Researcher: The target is the sulfur carrier protein ThiS, from an Actinomycetes bacterium.

Target sequence: MIEIALNGAWVSSSAMNVAEFVRERSLPQAGVAVAVNGSVIPKSEWVSTALRSSDRIEIVTAAAGG

Starting minibinder: SRELERRIMRFIEDFIDELDDLLLEARRRPDARPLIDEAEDMYDDYVRELRRQVRGGTEELFESVKRTLRAIYRLYRRSLEKLAAA

Structure prediction before any mutation:
């Protein structure tokens, strides 16, 4: 388990990469933007982008509140 | 309310102009191509999804739209700035 700051709140995760983290969060399939430590990670690079404890992830989705 | 729907759409149009300006500047850098492509896809997805929801426009939707679009802009601006500093 590692500790990740998700949108400014600390969470525990067992995800090893961004793709696993997105799946763990059950996020929408389309319209999801993910940044790790201030750098947006294109969807094609999610599976190859490793996560480490203390990483800061920001996630923005296209779903407008619903 | 139809007045809120109009205000939401206007805010989106103004935001699109700001995002386009950001992406246009980034096109000068060949290494920014993947980020530009991702930003355009995300923006297209968001506008398409929002058009489906705006029919019942509310203050809650308007606040959500403002928050989301500002977050999108900030993410891509920071990422482009980091790329330029590298």
């Amino acid at each position: 388990m590692i500790e990740i700051a998700l949108n400014g709140a600390w969470v525990s995760s067992s995800a090893m990469n961004v793709a696993e983290f997105v799946r763990e969060r059950s996020l929408p399939q389309a319209g999801v933007a993910v940044a790790v430590n201030g750098s947006v990670i294109p969807k094609s690079e999610w599976v190859s982008t490793a996560l480490r404890s203390s990483d800061r992830i920001e996630i923005v989705t296209a779903a407008a509140g619903g | 309310s139809r007045e809120l729907e109009r205000r939401i759409m206007r805010f989106i149009e103004d935001f699109i102009d700001e995002l386009d300006d950001l992406l246009l500047e980034a096109r000068r850098r060949p290494d920014a191509r993947p980020l530009i492509d991702e930003a355009e896809d995300m923006y297209d997805d968001y506008v398409r999804e929002l058009r489906r929801q705006v029919r019942g426009g509310t203050e809650e939707l308007f606040e959500s739209v403002k928050r989301t679009l500002r977050a999108i802009y900030r993410l891509y601006r920071r990422s482009l700035e980091k790329l330029a500093a590298a």

Modeller: Every structure and change in binding described here is predicted, not measured.

Researcher: Is the binder predicted to bind worse after Y76L?

Modeller: Yes, it is. Y76, on the binder's third helix, rests against the target's V40, and with leucine there is no reliable pose. The broad ring may cover that surface in a way leucine cannot. Tyrosine stays.

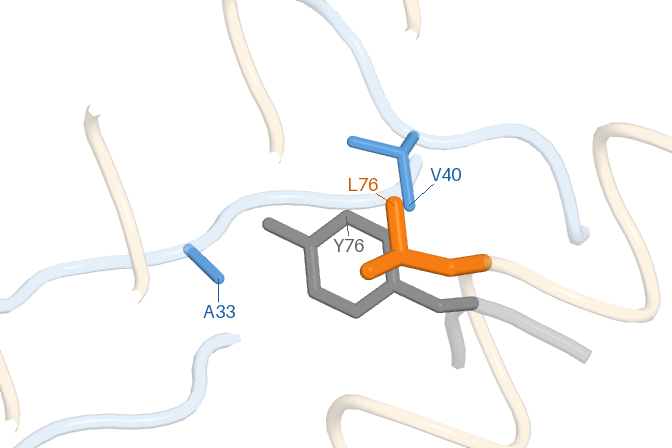
Y76L near the target's A33 and V40, with the old side chain gray, the new one orange and target residues blue. These views use one predicted model apiece and draw its polar contacts as dashes; the text counts only contacts that most of the models share.

Researcher: How would you rate Q53W for predicted binding?

Modeller: Harmful, most likely, so it is dropped. Q53, on the binder's second helix, only grazes the target's A64, and tryptophan leaves the pose uncertain. A bulky ring may fit poorly beside that loop.

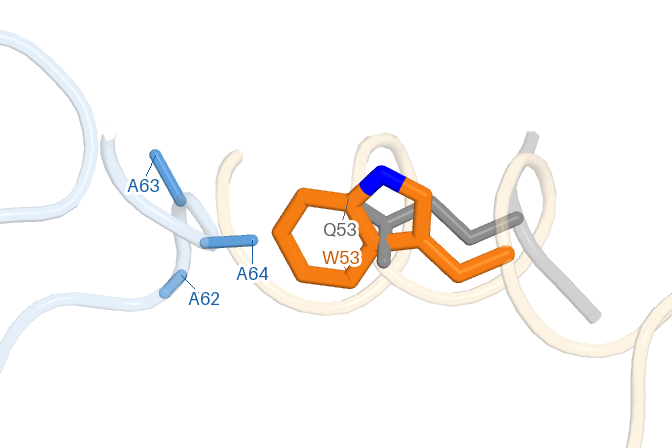
Q53W beside the target's A62, A63 and A64.

Researcher: If the binder carried Y43K, would its predicted binding get stronger?

Modeller: Yes, and this becomes the parent sequence. Neither residue at this second-helix position steadily touches the target, so the effect is presumably indirect. Elsewhere, the binder's Q53 gains a hydrogen bond to the target's A62 backbone, and its L75 meets the target's V40.

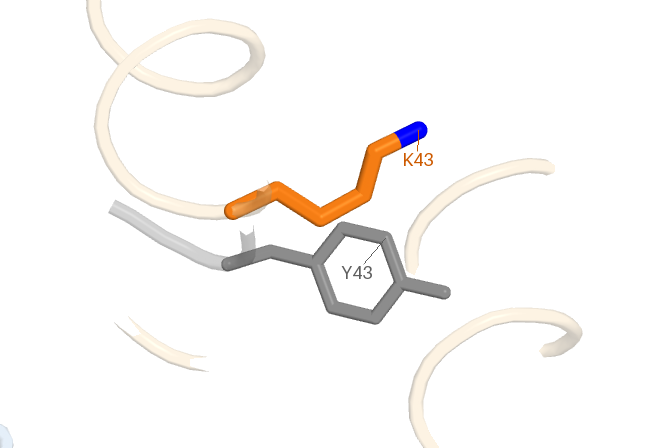
Y43K, with no target residue close enough to draw.

Researcher: Would the L75I variant be a stronger or a weaker candidate?

Modeller: Neither; the prediction is about equal, and leucine stays. From the third helix, L75 contacts the target's A33, A35, V40 and E58. Isoleucine keeps only V40, but a new hydrogen bond from the binder's Y46 to the target's G31 backbone may compensate.

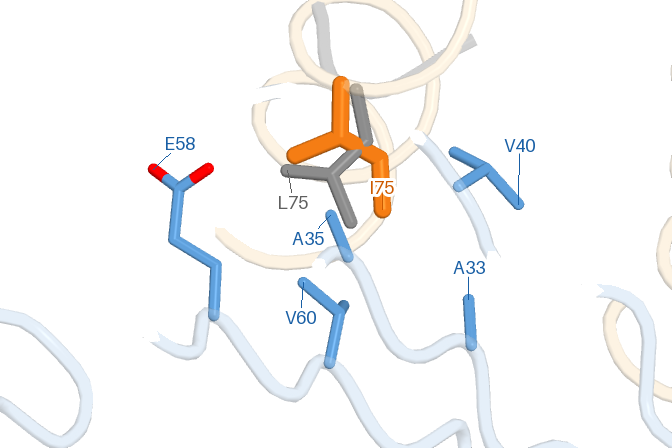
L75I among the target's A33, A35, V40, E58 and V60.

Researcher: Is M42Y+L75W expected to bind worse than the parent sequence?

Modeller: Yes, far worse, and both are discarded. M42, on the second helix, lies against the target's G31, V32 and A33, next to the patch that L75 covers. The variant has no dependable pose. Large rings could crowd this close fit, though neither can be blamed individually.

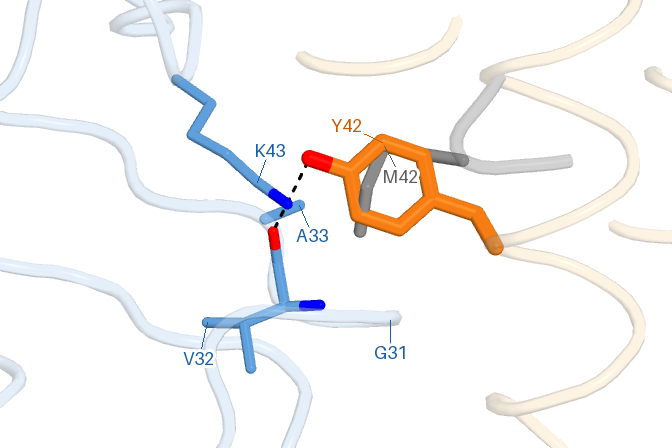
M42Y near the target's G31, V32, A33 and K43.

Researcher: How does K82E rate in the predictions?

Modeller: Probably harmful, so lysine stays. Near the end of the third helix, K82 touches the target's G38 and hydrogen-bonds to S39 and the N37 backbone. Glutamate keeps only the S39 bond, plausibly because it cannot donate to a backbone carbonyl. The binder's L75 also loses its packing with the target's V40, as does S79 with S39.

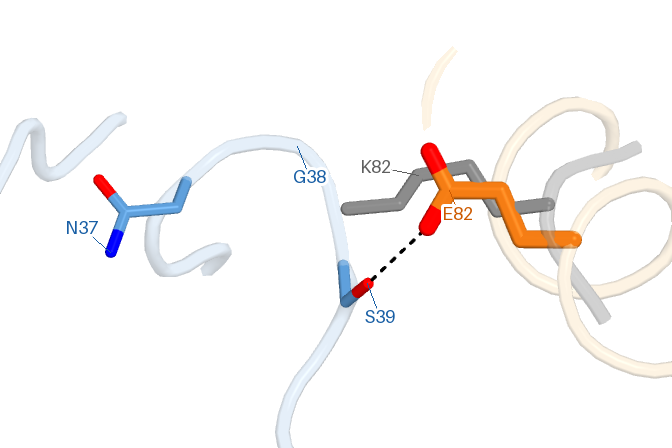
K82E beside the target's N37, G38 and S39.

Researcher: Would D45S+L75A strengthen the modelled binding?

Modeller: No, it would weaken greatly, and the pair is dropped. D45, on the second helix, only brushes the target's A30, G31 and K43, whereas L75 packs extensively. No trustworthy pose remains. Losing leucine's nonpolar bulk is a plausible cause, but this step cannot separate the replacements.

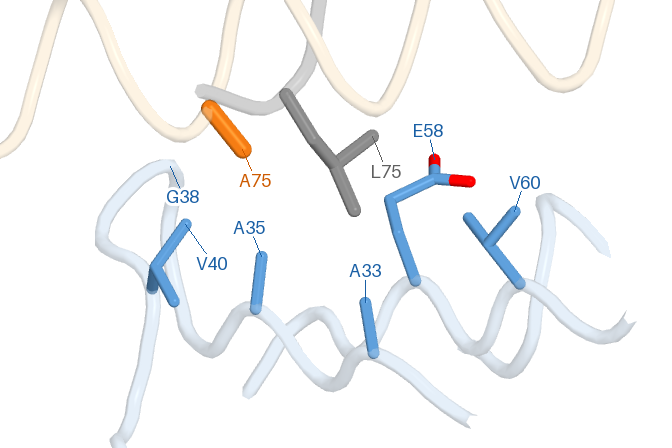
L75A near the target's A33, A35, G38, V40, E58 and V60.

Researcher: Is the E38D variant a stronger or a weaker candidate?

Modeller: Stronger, by prediction, and it is the new parent sequence. Both acids, on the second helix, lean on the target's P42 and hydrogen-bond to its K43 backbone. The shorter one may do so with less flexibility to lose. Meanwhile the binder's D45 gains contact with the target's A30, and Q53 loses its backbone bond.

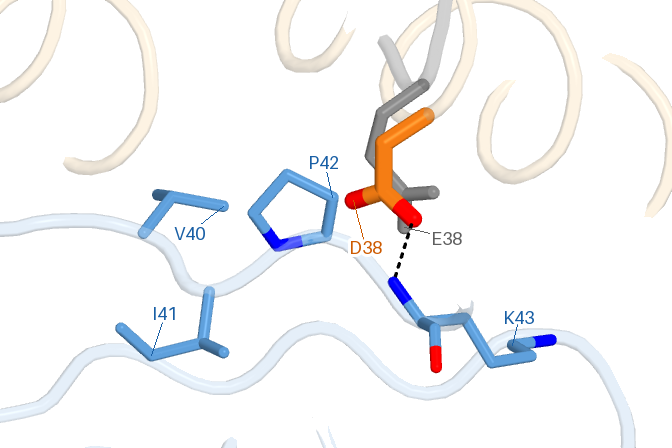
E38D beside the target's V40, I41, P42 and K43.

Researcher: Is binding predicted to be worse after D38E+S79T?

Modeller: Yes, much worse, with no convincing pose, so the parent sequence stands. S79, on the third helix, sits against the target's S39 and V40 and hydrogen-bonds to the V40 backbone. Glutamate at binder position 38 allowed a pose earlier, so I suspect threonine's extra methyl, although S79T is not seen alone.

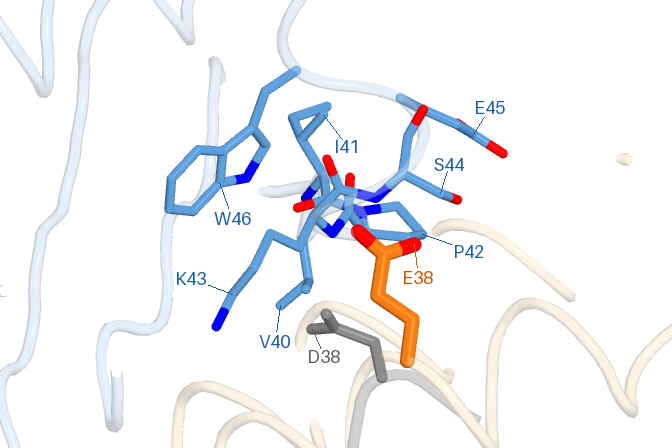
D38E, with the variant laid onto the earlier design's pose, near the target's V40 through W46.

Researcher: How would you rate L75I now that D38 is present?

Modeller: Neutral for predicted binding, most likely, and leucine again stays. Isoleucine holds the target's V40 but gives up A35 and E58, while the binder's R78 gains a hydrogen bond to the target's G38 backbone. A similarly sized aliphatic residue seems tolerable.

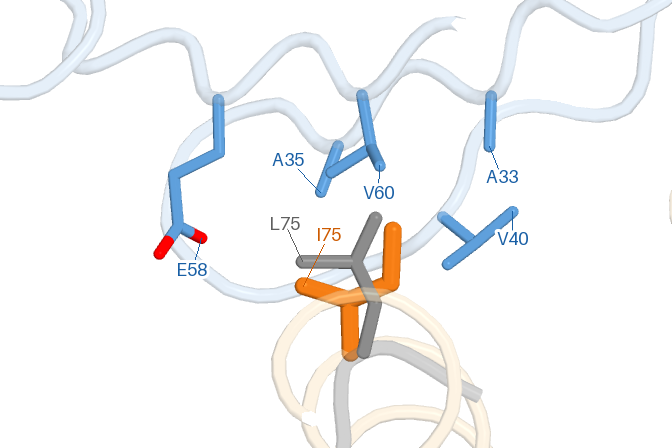
L75I with the target's A33, A35, V40, E58 and V60.

Researcher: With Q53R, would the computed binding get stronger?

Modeller: No, it would stay about the same, so glutamine remains. It only skims the target's A62, A63 and A64, whereas arginine hydrogen-bonds to the A63 backbone. The binder's R78 again bonds to the target's G38. These bonds may do little more than replace bonds to water.

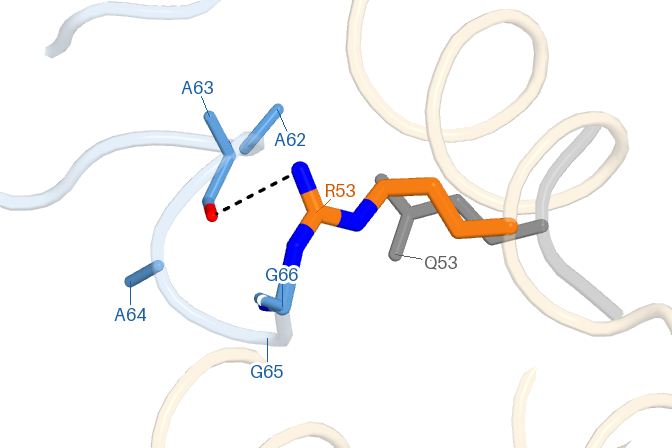
Q53R alongside the target's A62 through G66.

Researcher: Would L35V make a stronger or a weaker candidate?

Modeller: Stronger, the prediction suggests, and it joins the parent sequence. Leucine and valine both contact the target's V40 from the second helix, and the binder's D45 loses its contact with the target's A30. These contacts do not explain the gain.

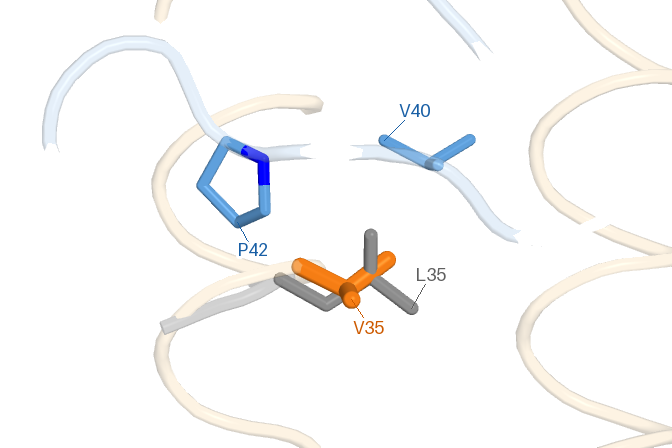
L35V near the target's V40 and P42.

Researcher: Is L75F predicted to be a worse binder than the parent sequence?

Modeller: Yes, by a wide margin, so it is dropped. The ring keeps leucine's contacts and adds the target's V34 and V60. However, the binder's D38 slips from the target's P42 to V40, while Y76 loses its packing with A33 and S79 with S39. The extra bulk seems to disturb its neighbours.

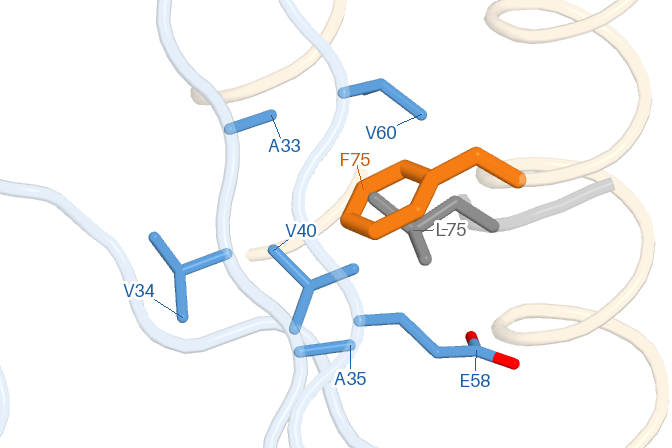
L75F among the target's A33, V34, A35, V40, E58 and V60.

Researcher: How does I72L rate for modelled binding?

Modeller: Likely neutral, so isoleucine stays. Either side chain reaches the target's V60 from the third helix. The binder's L75 loses the target's A33 and E58, and Y76 also loses A33, apparently at little cost.

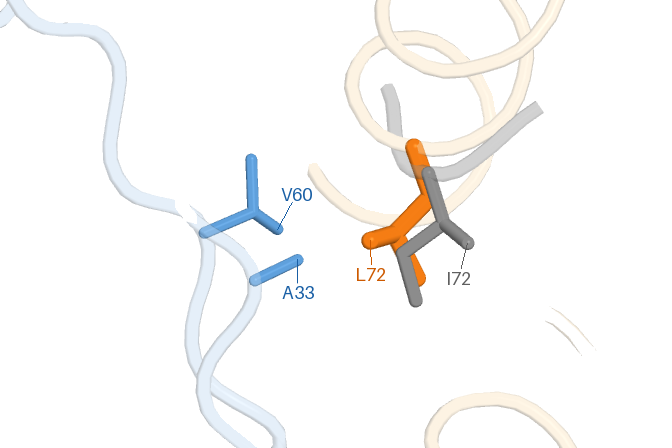
I72L near the target's A33 and V60.

Researcher: If the binder carried L75A+R78E, would you expect stronger binding?

Modeller: No, far weaker predicted binding, and neither is kept. R78, on the third helix, forms a salt bridge with the target's E58. Glutamate would put like charges together, while alanine strips away leucine's packing. Either could explain why no reliable pose emerges.

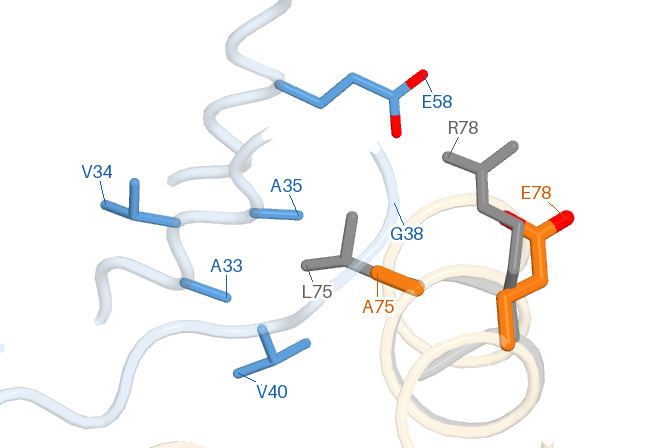
L75A+R78E near the target's A33, V34, A35, G38, V40 and E58.

Researcher: Would Y46F+Q53R be a stronger or a weaker candidate?

Modeller: Stronger in the prediction, and both enter the parent sequence. On the second helix, phenylalanine keeps tyrosine's contact with the target's A62. R53 bonds to the target's A63 backbone, and the binder's D45 regains the target's A30. Q53R alone was neutral in an earlier parent, so removing the hydroxyl beside a nonpolar alanine may help, alone or in combination.

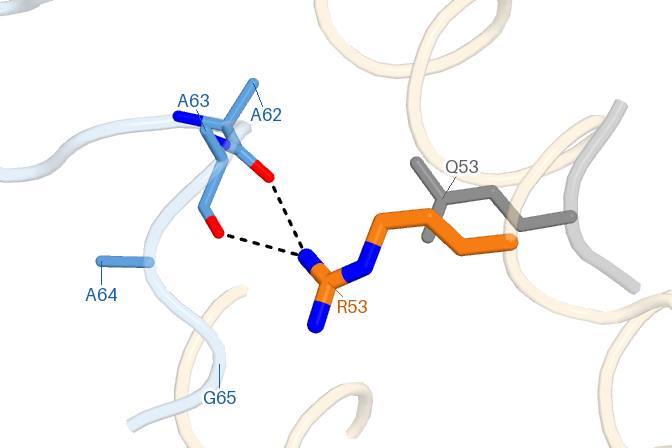
Q53R beside the target's A62, A63, A64 and G65.

Researcher: Is the binder expected to bind worse after E49Q+Y76E?

Modeller: Yes, far worse, so both are dropped. The pose shifts: position 49, on the second helix, moves from grazing the target's A62 to touching A30. E76 hardly reaches the target's V40, where tyrosine covered A33 and V40. The binder's V35 also loses V40, and D38 loses its bonds to the target's K43 and nears the like-charged E45. Losing the ring would fit the Y76L result, but E49Q may contribute.

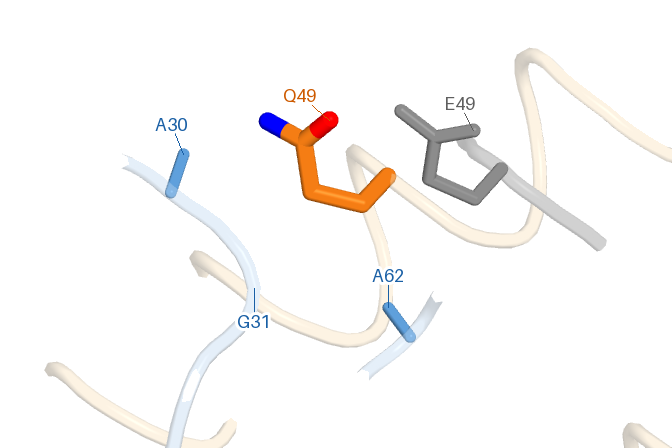
E49Q near the target's A30, G31 and A62.

Researcher: How would you rate L50Q+I72L?

Modeller: Most likely beneficial to predicted binding, and both are kept. On the second helix, L50 only brushes the target's A62, whereas glutamine hydrogen-bonds to its backbone. L72 touches the target's A33 and V60 lightly, and the binder's F46 spreads onto G31, V60 and T61. The binder's D38 loses its salt bridge, and M42 and D45 lose some packing. I72L alone was neutral earlier, which points tentatively to Q50 or the combination.

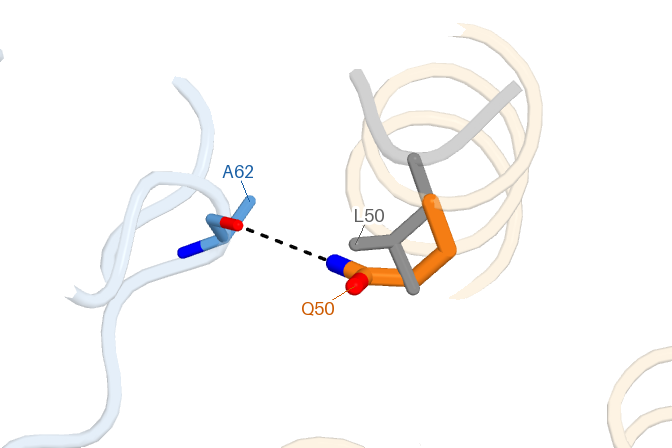
L50Q beside the target's A62.

Researcher: Which design is best overall?

Modeller: The one carrying L35V+E38D+Y43K+Y46F+L50Q+Q53R+I72L. It is predicted to bind far better than the start, with a confidently modelled interface.

Its sequence: SRELERRIMRFIEDFIDELDDLLLEARRRPDARPVIDDAEDMKDDFVREQRRRVRGGTEELFESVKRTLRALYRLYRRSLEKLAAA

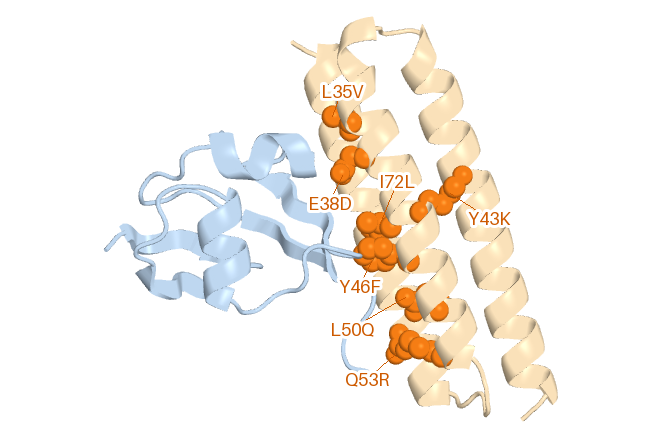
The whole final complex, with the target pale blue, the binder pale orange and side chains that differ from the start as orange spheres.

Researcher: What does this target want from a binder?

Modeller: The predictions favor closely fitted nonpolar side chains. The binder's M42 covers the target's G31 to A33, and F46 covers G31 and V60 to A62. Position 75 wants leucine or isoleucine against the target's V40, with the binder's Y76 and V35 alongside.

Around these, they favor polar groups that meet the target's backbone: the binder's D45 at G31, Q50 at A62, the small S79 at V40, and K82 at N37. The short D38 suits the target's P42, and the binder's R74 and R78 complement its E58. Away from direct contact, lysine is preferred to tyrosine at binder position 43.

They disfavor large rings at binder positions 53 and 75, an acid at 82, and giving up tyrosine at 76. Alanine at 75, tyrosine at 42, glutamate at 78 and threonine at 79 are suspect, though seen only in pairs. Extra contacts alone do not assure better predicted binding, especially when they displace their neighbours.